# Mutations in a minibinder against phosphoglycerate mutase

The target is phosphoglycerate mutase from Lentzea.

Target sequence: MDVILVRHGHDVRCSPLRPLSATGSMQARAAALWLAEQEPTELWSGTLARAAGTAAVISQVAGLPVRGDARLNEIVNDAAAVLPPPRERAVWQFAEGAEDWSSFCVRVAAFLGDLCAGAEGARRVVVVTHSGVFDAVHEVLCGSSGRVEMDVAHTGVTWWRYRPGSPAGTWLLRVHNSTAHLAGAAG

Starting binder: SPAEVLFEMAMEMDLKDPGELQGALEILYEFAENGNDELFNRLADKIKASGKETKKFRSILEAHAQ

The two are predicted to dock like this:
């Protein structure tokens, strides 16, 4: 089973609800054309507009419905928030009662666990999400303990492959942060 | 169209989930900004029917009516 993570396109940071920018929409279209050629079987997205909007463009081109899942949403949802460096995340004080980094990783792990429970070698799952989720996936899979940051561009593609097995499955990282679909604009 | 895909996603959201409600509100705002009035009204009706008339929802309705 392939799990293809895609960061949402560039968003309008000054807007209170952070929709895709015009640049983000063009990035999403370039990603959609490239992803459609990979013959994906499923398309999942976080429910925030910047991720859902990127996924909607991919859906239109690839002919796949979008499955929304709030477990794929970014840990920090306000427009001014910036993720702290990896070493600070365990002690970072978000608002009182807000989700902490540990709880964030738990919901990302739950999403991956659900995919793996139904894993078959023919599935190629595109997951449109946010930069914090890339870090959380690495922590869940590799036990990085807040020591790794997964630098990813808007519409950057990180391709994991899950191989079911006993007593546990294994993961292959094929490529991280591919933006080759953006380089083809020399016309 | 991407707007119709977003609408279909929003109509399947469980508005009892805070993250899904936030997604529905953000999609509603995008319909307002892009002039998708039919999709806006239909999604707004779903949110009203769920009883999730938050301050943010009312702000989006007020901005759209202007």
């Amino acid at each position: 089973m392939d799990v293809i993570l895609v960061r949402h396109g560039h968003d309008v940071r000054c807007s209170p609800l952070r929709p895709l920018s015009a640049t983000g929409s063009m990035q999403a279209r370039a990603a959609a054309l490239w992803l459609a050629e990979q013959e994906p079987t499923e398309l999942w997205s976080g429910t925030l507009a910047r991720a859902a909007g990127t996924a909607a463009v991919i859906s239109q081109v690839a002919g796949l419905p979008v499955r929304g899942d709030a477990r794929l949403n970014e840990i920090v949802n306000d427009a001014a928030a910036v993720l702290p460096p990896p070493r600070e995340r365990a002690v970072w004080q978000f608002a009182e009662g807000a989700e902490d980094w540990s709880s964030f990783c738990v919901r990302v792990a739950a999403f991956l666990g659900d995919l793996c429970a139904g894993a078959e070698g023919a599935r190629r799952v595109v997951v449109v999400t946010h930069s914090g989720v890339f870090d959380a996936v690495h922590e869940v899979l590799c036990g990085s303990s807040g020591r790794v940051e997964m630098d990813v561009a808007h519409t950057g593609v990180t391709w994991w492959r899950y191989r079911p097995g006993s007593p546990a499955g294994t993961w292959l990282l094929r490529v991280h942060n591919s933006t080759a679909h953006l380089a083809g604009a020399a016309g | 169209s991407p707007a119709e895909v977003l609408f279909e996603m929003a109509m399947e959201m469980d508005l009892k989930d805070p993250g899904e409600l936030q997604g529905a509100l953000e999609i509603l705002y995008e319909f307002a900004e892009n002039g998708n009035d039919e999709l806006f009204n239909r999604l707004a009706d779903k949110i009203k029917a769920s009883g999730k008339e938050t301050k943010k929802f009312r702000s989006i309705l007020e901005a759209h009516a202007q």

Every structure and change in binding described here is a computed prediction, not a measurement.

1. Does mutating the binder's glutamate 20 to leucine raise, lower or preserve predicted binding? It lowers it sharply. Glu20, in the second helix, only grazes the target's Thr47, Gly68, Asp69 and Ala70, yet with leucine the binder has no reliable placement. Leucine cannot hydrogen bond through its side chain, which may matter beside these loops, but such light contacts do not explain so large a loss.

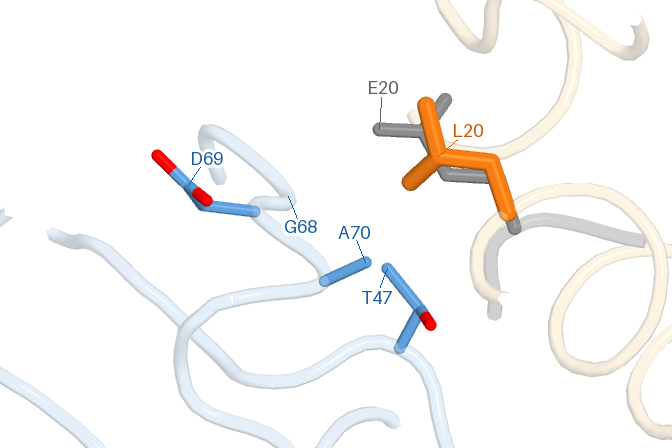
Glutamate 20 to leucine near the target's Thr47, Gly68, Asp69 and Ala70, with the old side chain gray, the new one orange and target residues blue. The close-ups each come from a single predicted structure, whose polar contacts are dashed; the discussion ignores those that don't recur across predictions.

2. How would leucine 6 to valine change the interaction with the target? It is predicted to weaken it greatly. Leu6, in the first helix, rests against the target's Ala52 and Ala56, whereas valine only brushes them and Gly53. Such small target residues probably need a longer nonpolar side chain to reach them.

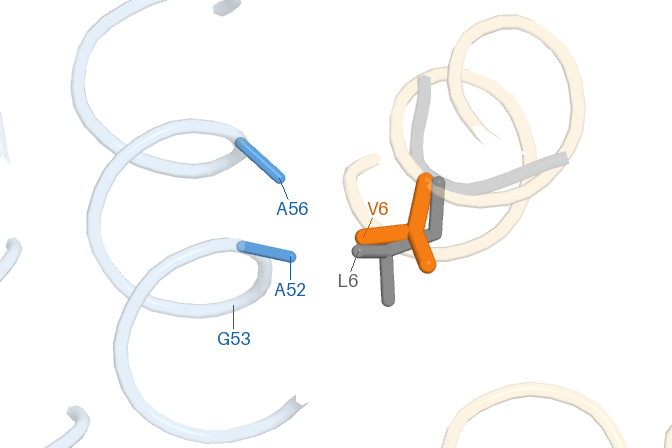
Leucine 6 to valine beside the target's Ala52, Gly53 and Ala56.

3. Is glutamine 22 to phenylalanine likely to strengthen binding? No, predicted binding is far weaker. Gln22, in the second helix, lies against the target's Leu48, and the mutant finds no dependable position. A leucine neighbor might seem to invite an aromatic ring, but a rigid one may not fit where flexible glutamine does.

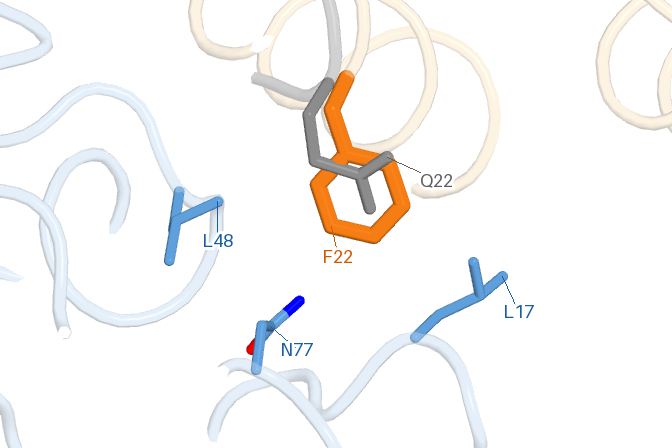
Glutamine 22 to phenylalanine near the target's Leu17, Leu48 and Asn77.

4. Would glutamate 20 to tyrosine strengthen how the binder grips the target? Yes, the modelled grip is stronger. Tyrosine packs against the target's Thr47, Gly68, Asp69 and Ala70, which glutamate hardly reaches, and hydrogen bonds to the Gly68 backbone. Given leucine's result, a broad ring with a polar tip seems to matter more than simply removing the charge. This candidate becomes the best design so far.

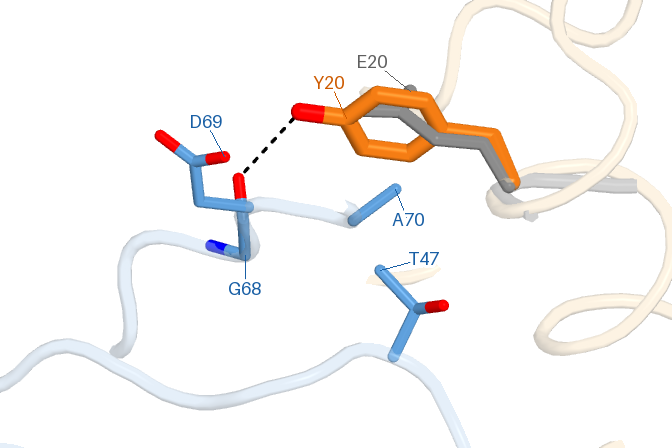
Glutamate 20 to tyrosine beside the target's Thr47, Gly68, Asp69 and Ala70.

5. Does leucine 61 to lysine raise, lower or preserve binding? The prediction is that it preserves it. Neither residue at this fourth-helix position keeps contact with the target, which probably explains why the added charge matters little. Leu61 stays.

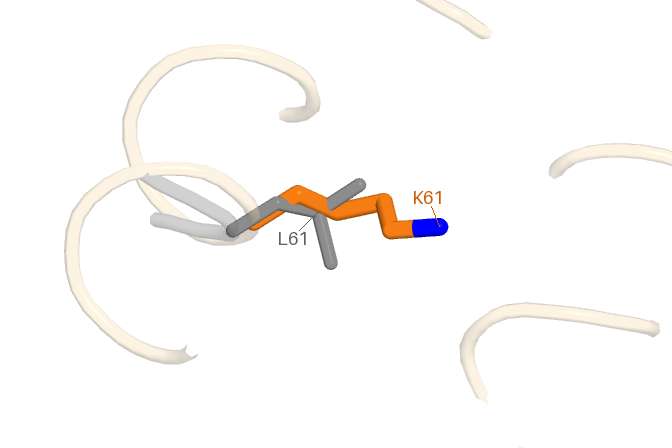
Leucine 61 to lysine, with no target residue close enough to draw.

6. How would glutamate 26 to isoleucine change the interaction? It would weaken it severely, by prediction. Glu26, in the second helix, packs against the target's Leu17, Leu48 and Ala49 and hydrogen bonds to the Ala49 backbone. With isoleucine, no trustworthy complex emerges. Although the neighbors are nonpolar, their backbone seems to need a polar partner.

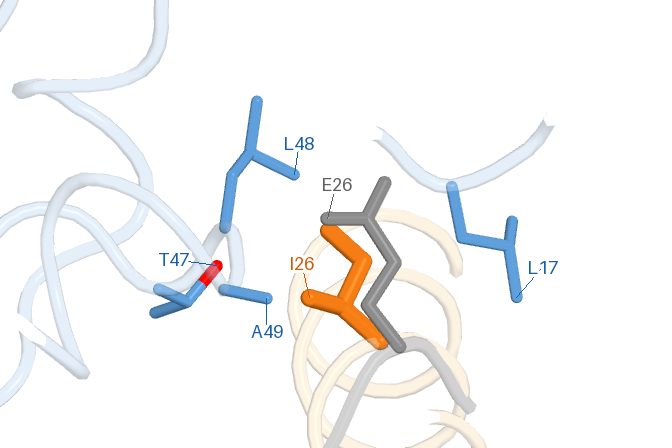
Glutamate 26 to isoleucine, overlaid on the earlier design's pose, near the target's Leu17, Thr47, Leu48 and Ala49.

7. Is proline 2 to leucine likely to strengthen binding? No, the predicted effect is about neutral. Pro2 starts the first helix and contacts the target's Ala56 and Gln60. Leucine keeps both and adds Val57, while the binder's Met9 reaches the target's Gly68. However, the binder's Ser1 loses its backbone hydrogen bond to Gln60, and Val5 leaves the target's Ser59. Gains and losses may cancel, and proline stays.

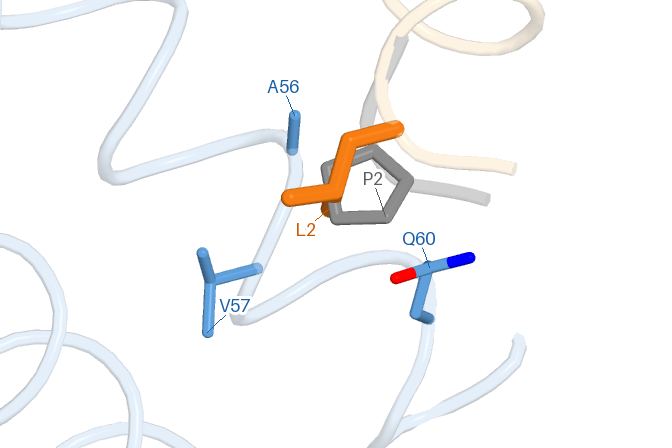
Proline 2 to leucine beside the target's Ala56, Val57 and Gln60.

8. Would glycine 23 to glutamate tighten the grip? No, the computed grip is much weaker. Gly23, in the second helix, just skims the target's Thr47 and Leu48, and with glutamate the binder's placement becomes uncertain. Having no side chain probably lets the helix approach this loop closely, leaving no room for a long, charged residue.

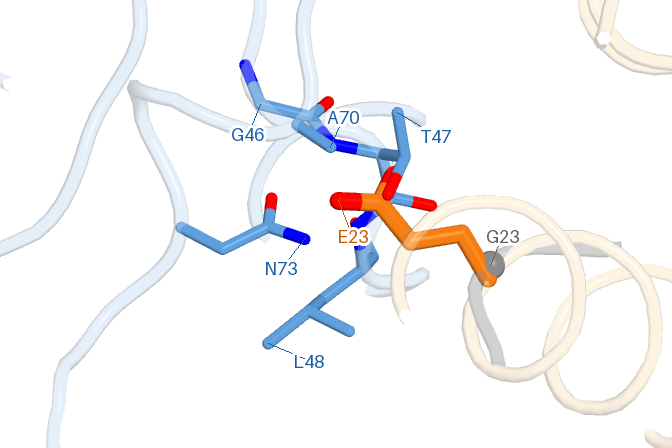
Glycine 23 to glutamate, overlaid on the earlier design's pose, near the target's Gly46, Thr47, Leu48, Ala70 and Asn73.

9. Does leucine 6 to histidine raise, lower or preserve predicted binding? It lowers it markedly. Leucine's packing against the target's Ala52 and Ala56 gives way to a complex that cannot be modelled with confidence. With valine apparently too short and histidine a polar ring, this patch seems to need both reach and nonpolar character.

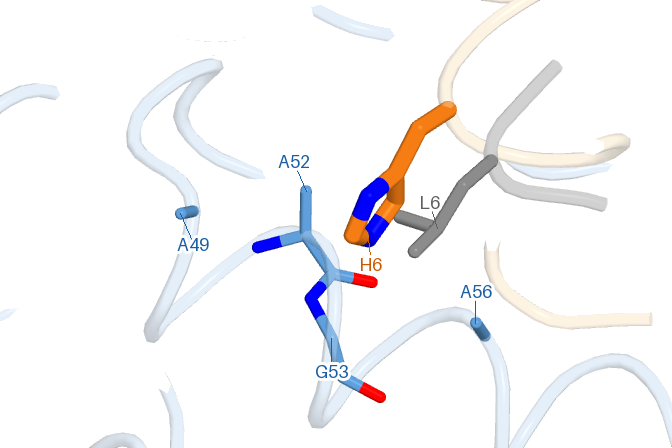
Leucine 6 to histidine near the target's Ala49, Ala52, Gly53 and Ala56.

10. How would methionine 13 to tyrosine change the interaction? It is predicted to strengthen it. Met13, in the loop after the first helix, leans on the target's Thr47. Tyrosine keeps that contact and adds a hydrogen bond to the Thr47 backbone, probably because it combines length with a polar end. The binder's Gly19 also gains a backbone hydrogen bond to the target's Asn73, and its Ile60 meets the target's Leu17. This candidate, with Tyr13 and Tyr20, is now the best design so far.

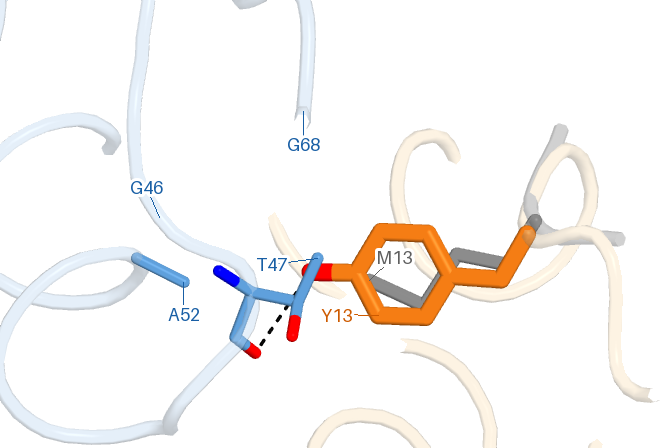
Methionine 13 to tyrosine near the target's Gly46, Thr47, Ala52 and Gly68.

11. Is tyrosine 13 to asparagine likely to strengthen binding? No, it is expected to weaken it greatly. Asparagine holds neither the packing nor the hydrogen bond with the target's Thr47, and the binder shifts. Its Ser1, Gly19 and Tyr20 lose their hydrogen bonds to the target's Gln60, Asn73 and Gly68, respectively. A polar group seems of little use without the reach that methionine and tyrosine share. Tyr13 stays.

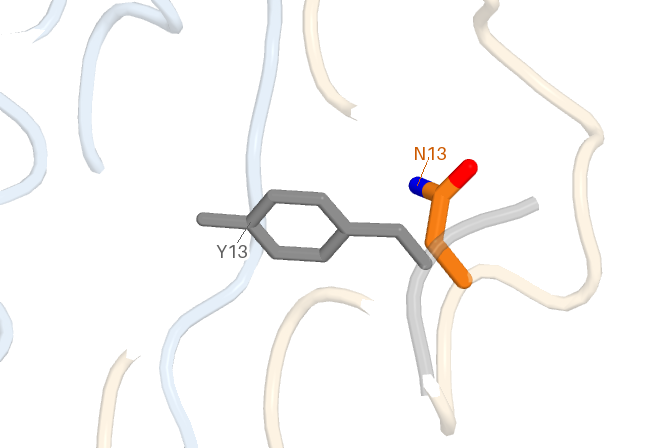
Tyrosine 13 to asparagine, with the old binder overlaid on the new pose and no target residue close enough to draw.

12. Would glutamate 33 to lysine strengthen the grip? No, predicted binding stays roughly where it was. Neither side chain at this second-helix position makes lasting contact with the target, so reversing the charge presumably changes little at the interface. Glu33 is kept.

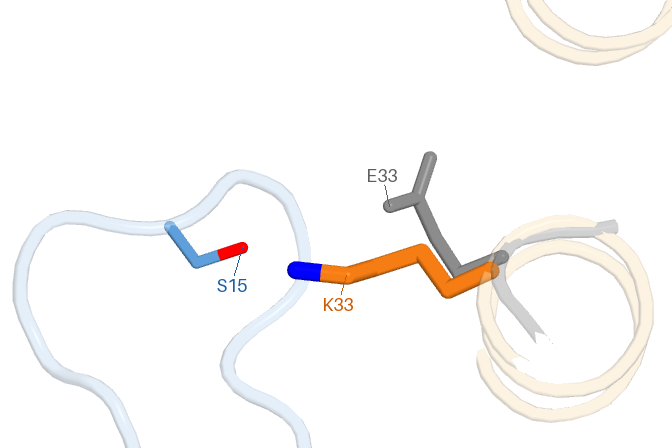
Glutamate 33 to lysine near the target's Ser15.

13. Does lysine 16 to aspartate raise, lower or preserve binding? It preserves it in the model. This loop position has no stable target contact with either charge. Elsewhere, the binder's Pro2 and Ile27 pick up the target's Val57 and Ala49, respectively, without evident benefit. The mutation is not carried forward.

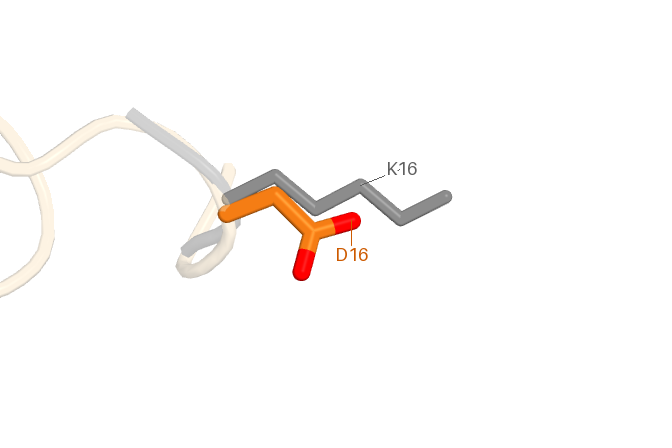
Lysine 16 to aspartate, with no target residue close enough to draw.

14. How would proline 2 to histidine change the interaction? By prediction, it would hardly change it. Histidine keeps the target's Ala56 but lets go of Gln60, as do the binder's Ser1 and Val5, and the binder's Ile60 parts from the target's Leu17. These contacts at the edge of the interface appear to contribute little. Proline remains.

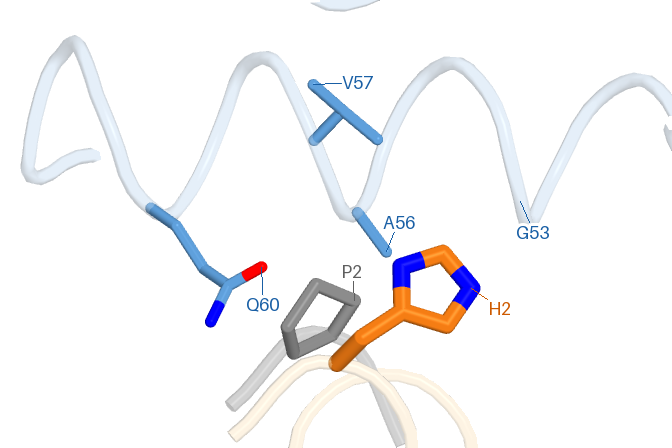
Proline 2 to histidine near the target's Gly53, Ala56, Val57 and Gln60.

15. Is the binder's serine 59 to alanine likely to strengthen binding? No, it is computed to be about neutral. This fourth-helix position forms no persistent contact before or after, so the lost hydroxyl has no target partner to give up. Serine is retained.

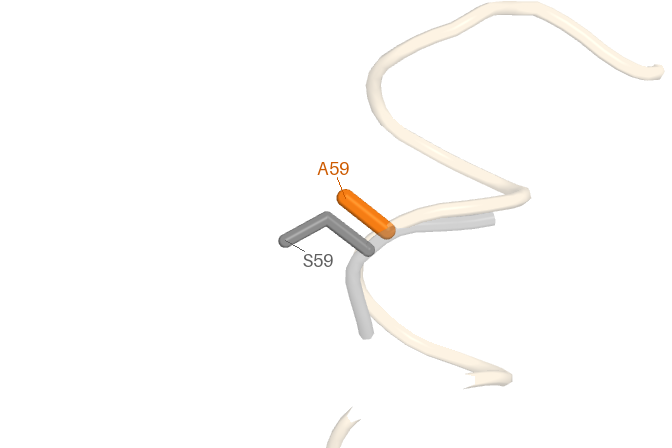
Serine 59 to alanine, with no target residue close enough to draw.

16. Would proline 2 to valine strengthen the grip? No, modelled binding remains much the same. Valine keeps the target's Ala56 and trades Gln60 for Val57, while the binder's Glu26 gains a hydrogen bond to the target's Asn77. As with leucine and histidine, the contacts rearrange without a clear gain, so proline stays.

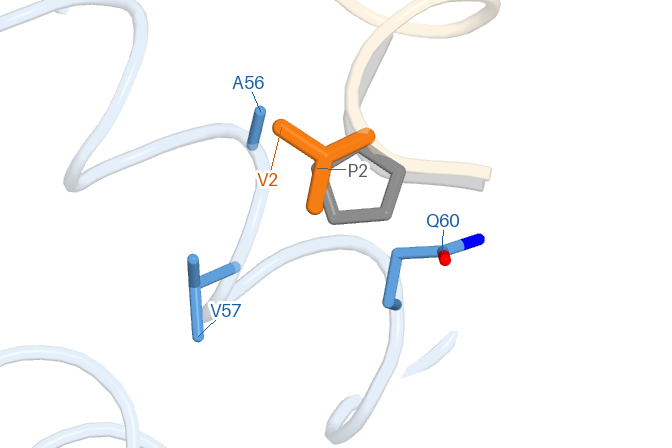
Proline 2 to valine beside the target's Ala56, Val57 and Gln60.

The best design overall carries glutamate 20 to tyrosine and methionine 13 to tyrosine. It is predicted to bind far better than the starting binder, with a confidently modelled interface.

Final binder: SPAEVLFEMAMEYDLKDPGYLQGALEILYEFAENGNDELFNRLADKIKASGKETKKFRSILEAHAQ

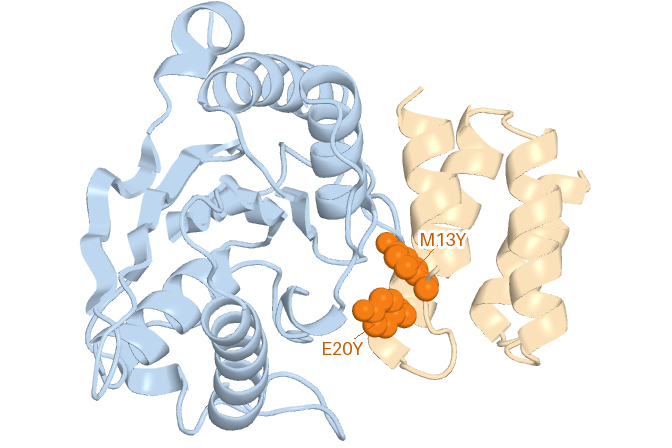
The whole final complex, with the target pale blue, the binder pale orange and the mutated side chains Tyr13 and Tyr20 as orange spheres.

Against this target, the predictions favor nonpolar packing on its helix and hydrogen bonds to its exposed backbone. The binder's Leu6 supplies the reach to cover the target's Ala52, Gly53 and Ala56, with Val5 and Met9 packing alongside. At binder positions 13 and 20, tyrosine is favored, pairing a ring for packing with hydrogen bonds to the backbones of the target's Thr47 and Gly68. The binder's Glu26 likewise both packs and bonds at the target's Ala49. Around the target's Thr47 and Leu48, the preferred binder residues are a flexible glutamine at 22 and glycine at 23, while Gly19 bonds through its backbone and Tyr29 covers the target's Leu17.

The predictions argue against a shorter or polar residue at binder position 6, a short one at 13, a purely aliphatic one at 20 or 26, a bulky ring at 22 and a long, charged one at 23, though each warning rests on few substitutions. Binder positions 2, 16, 33, 59 and 61 tolerate the mutations tried but show no predicted gain from them.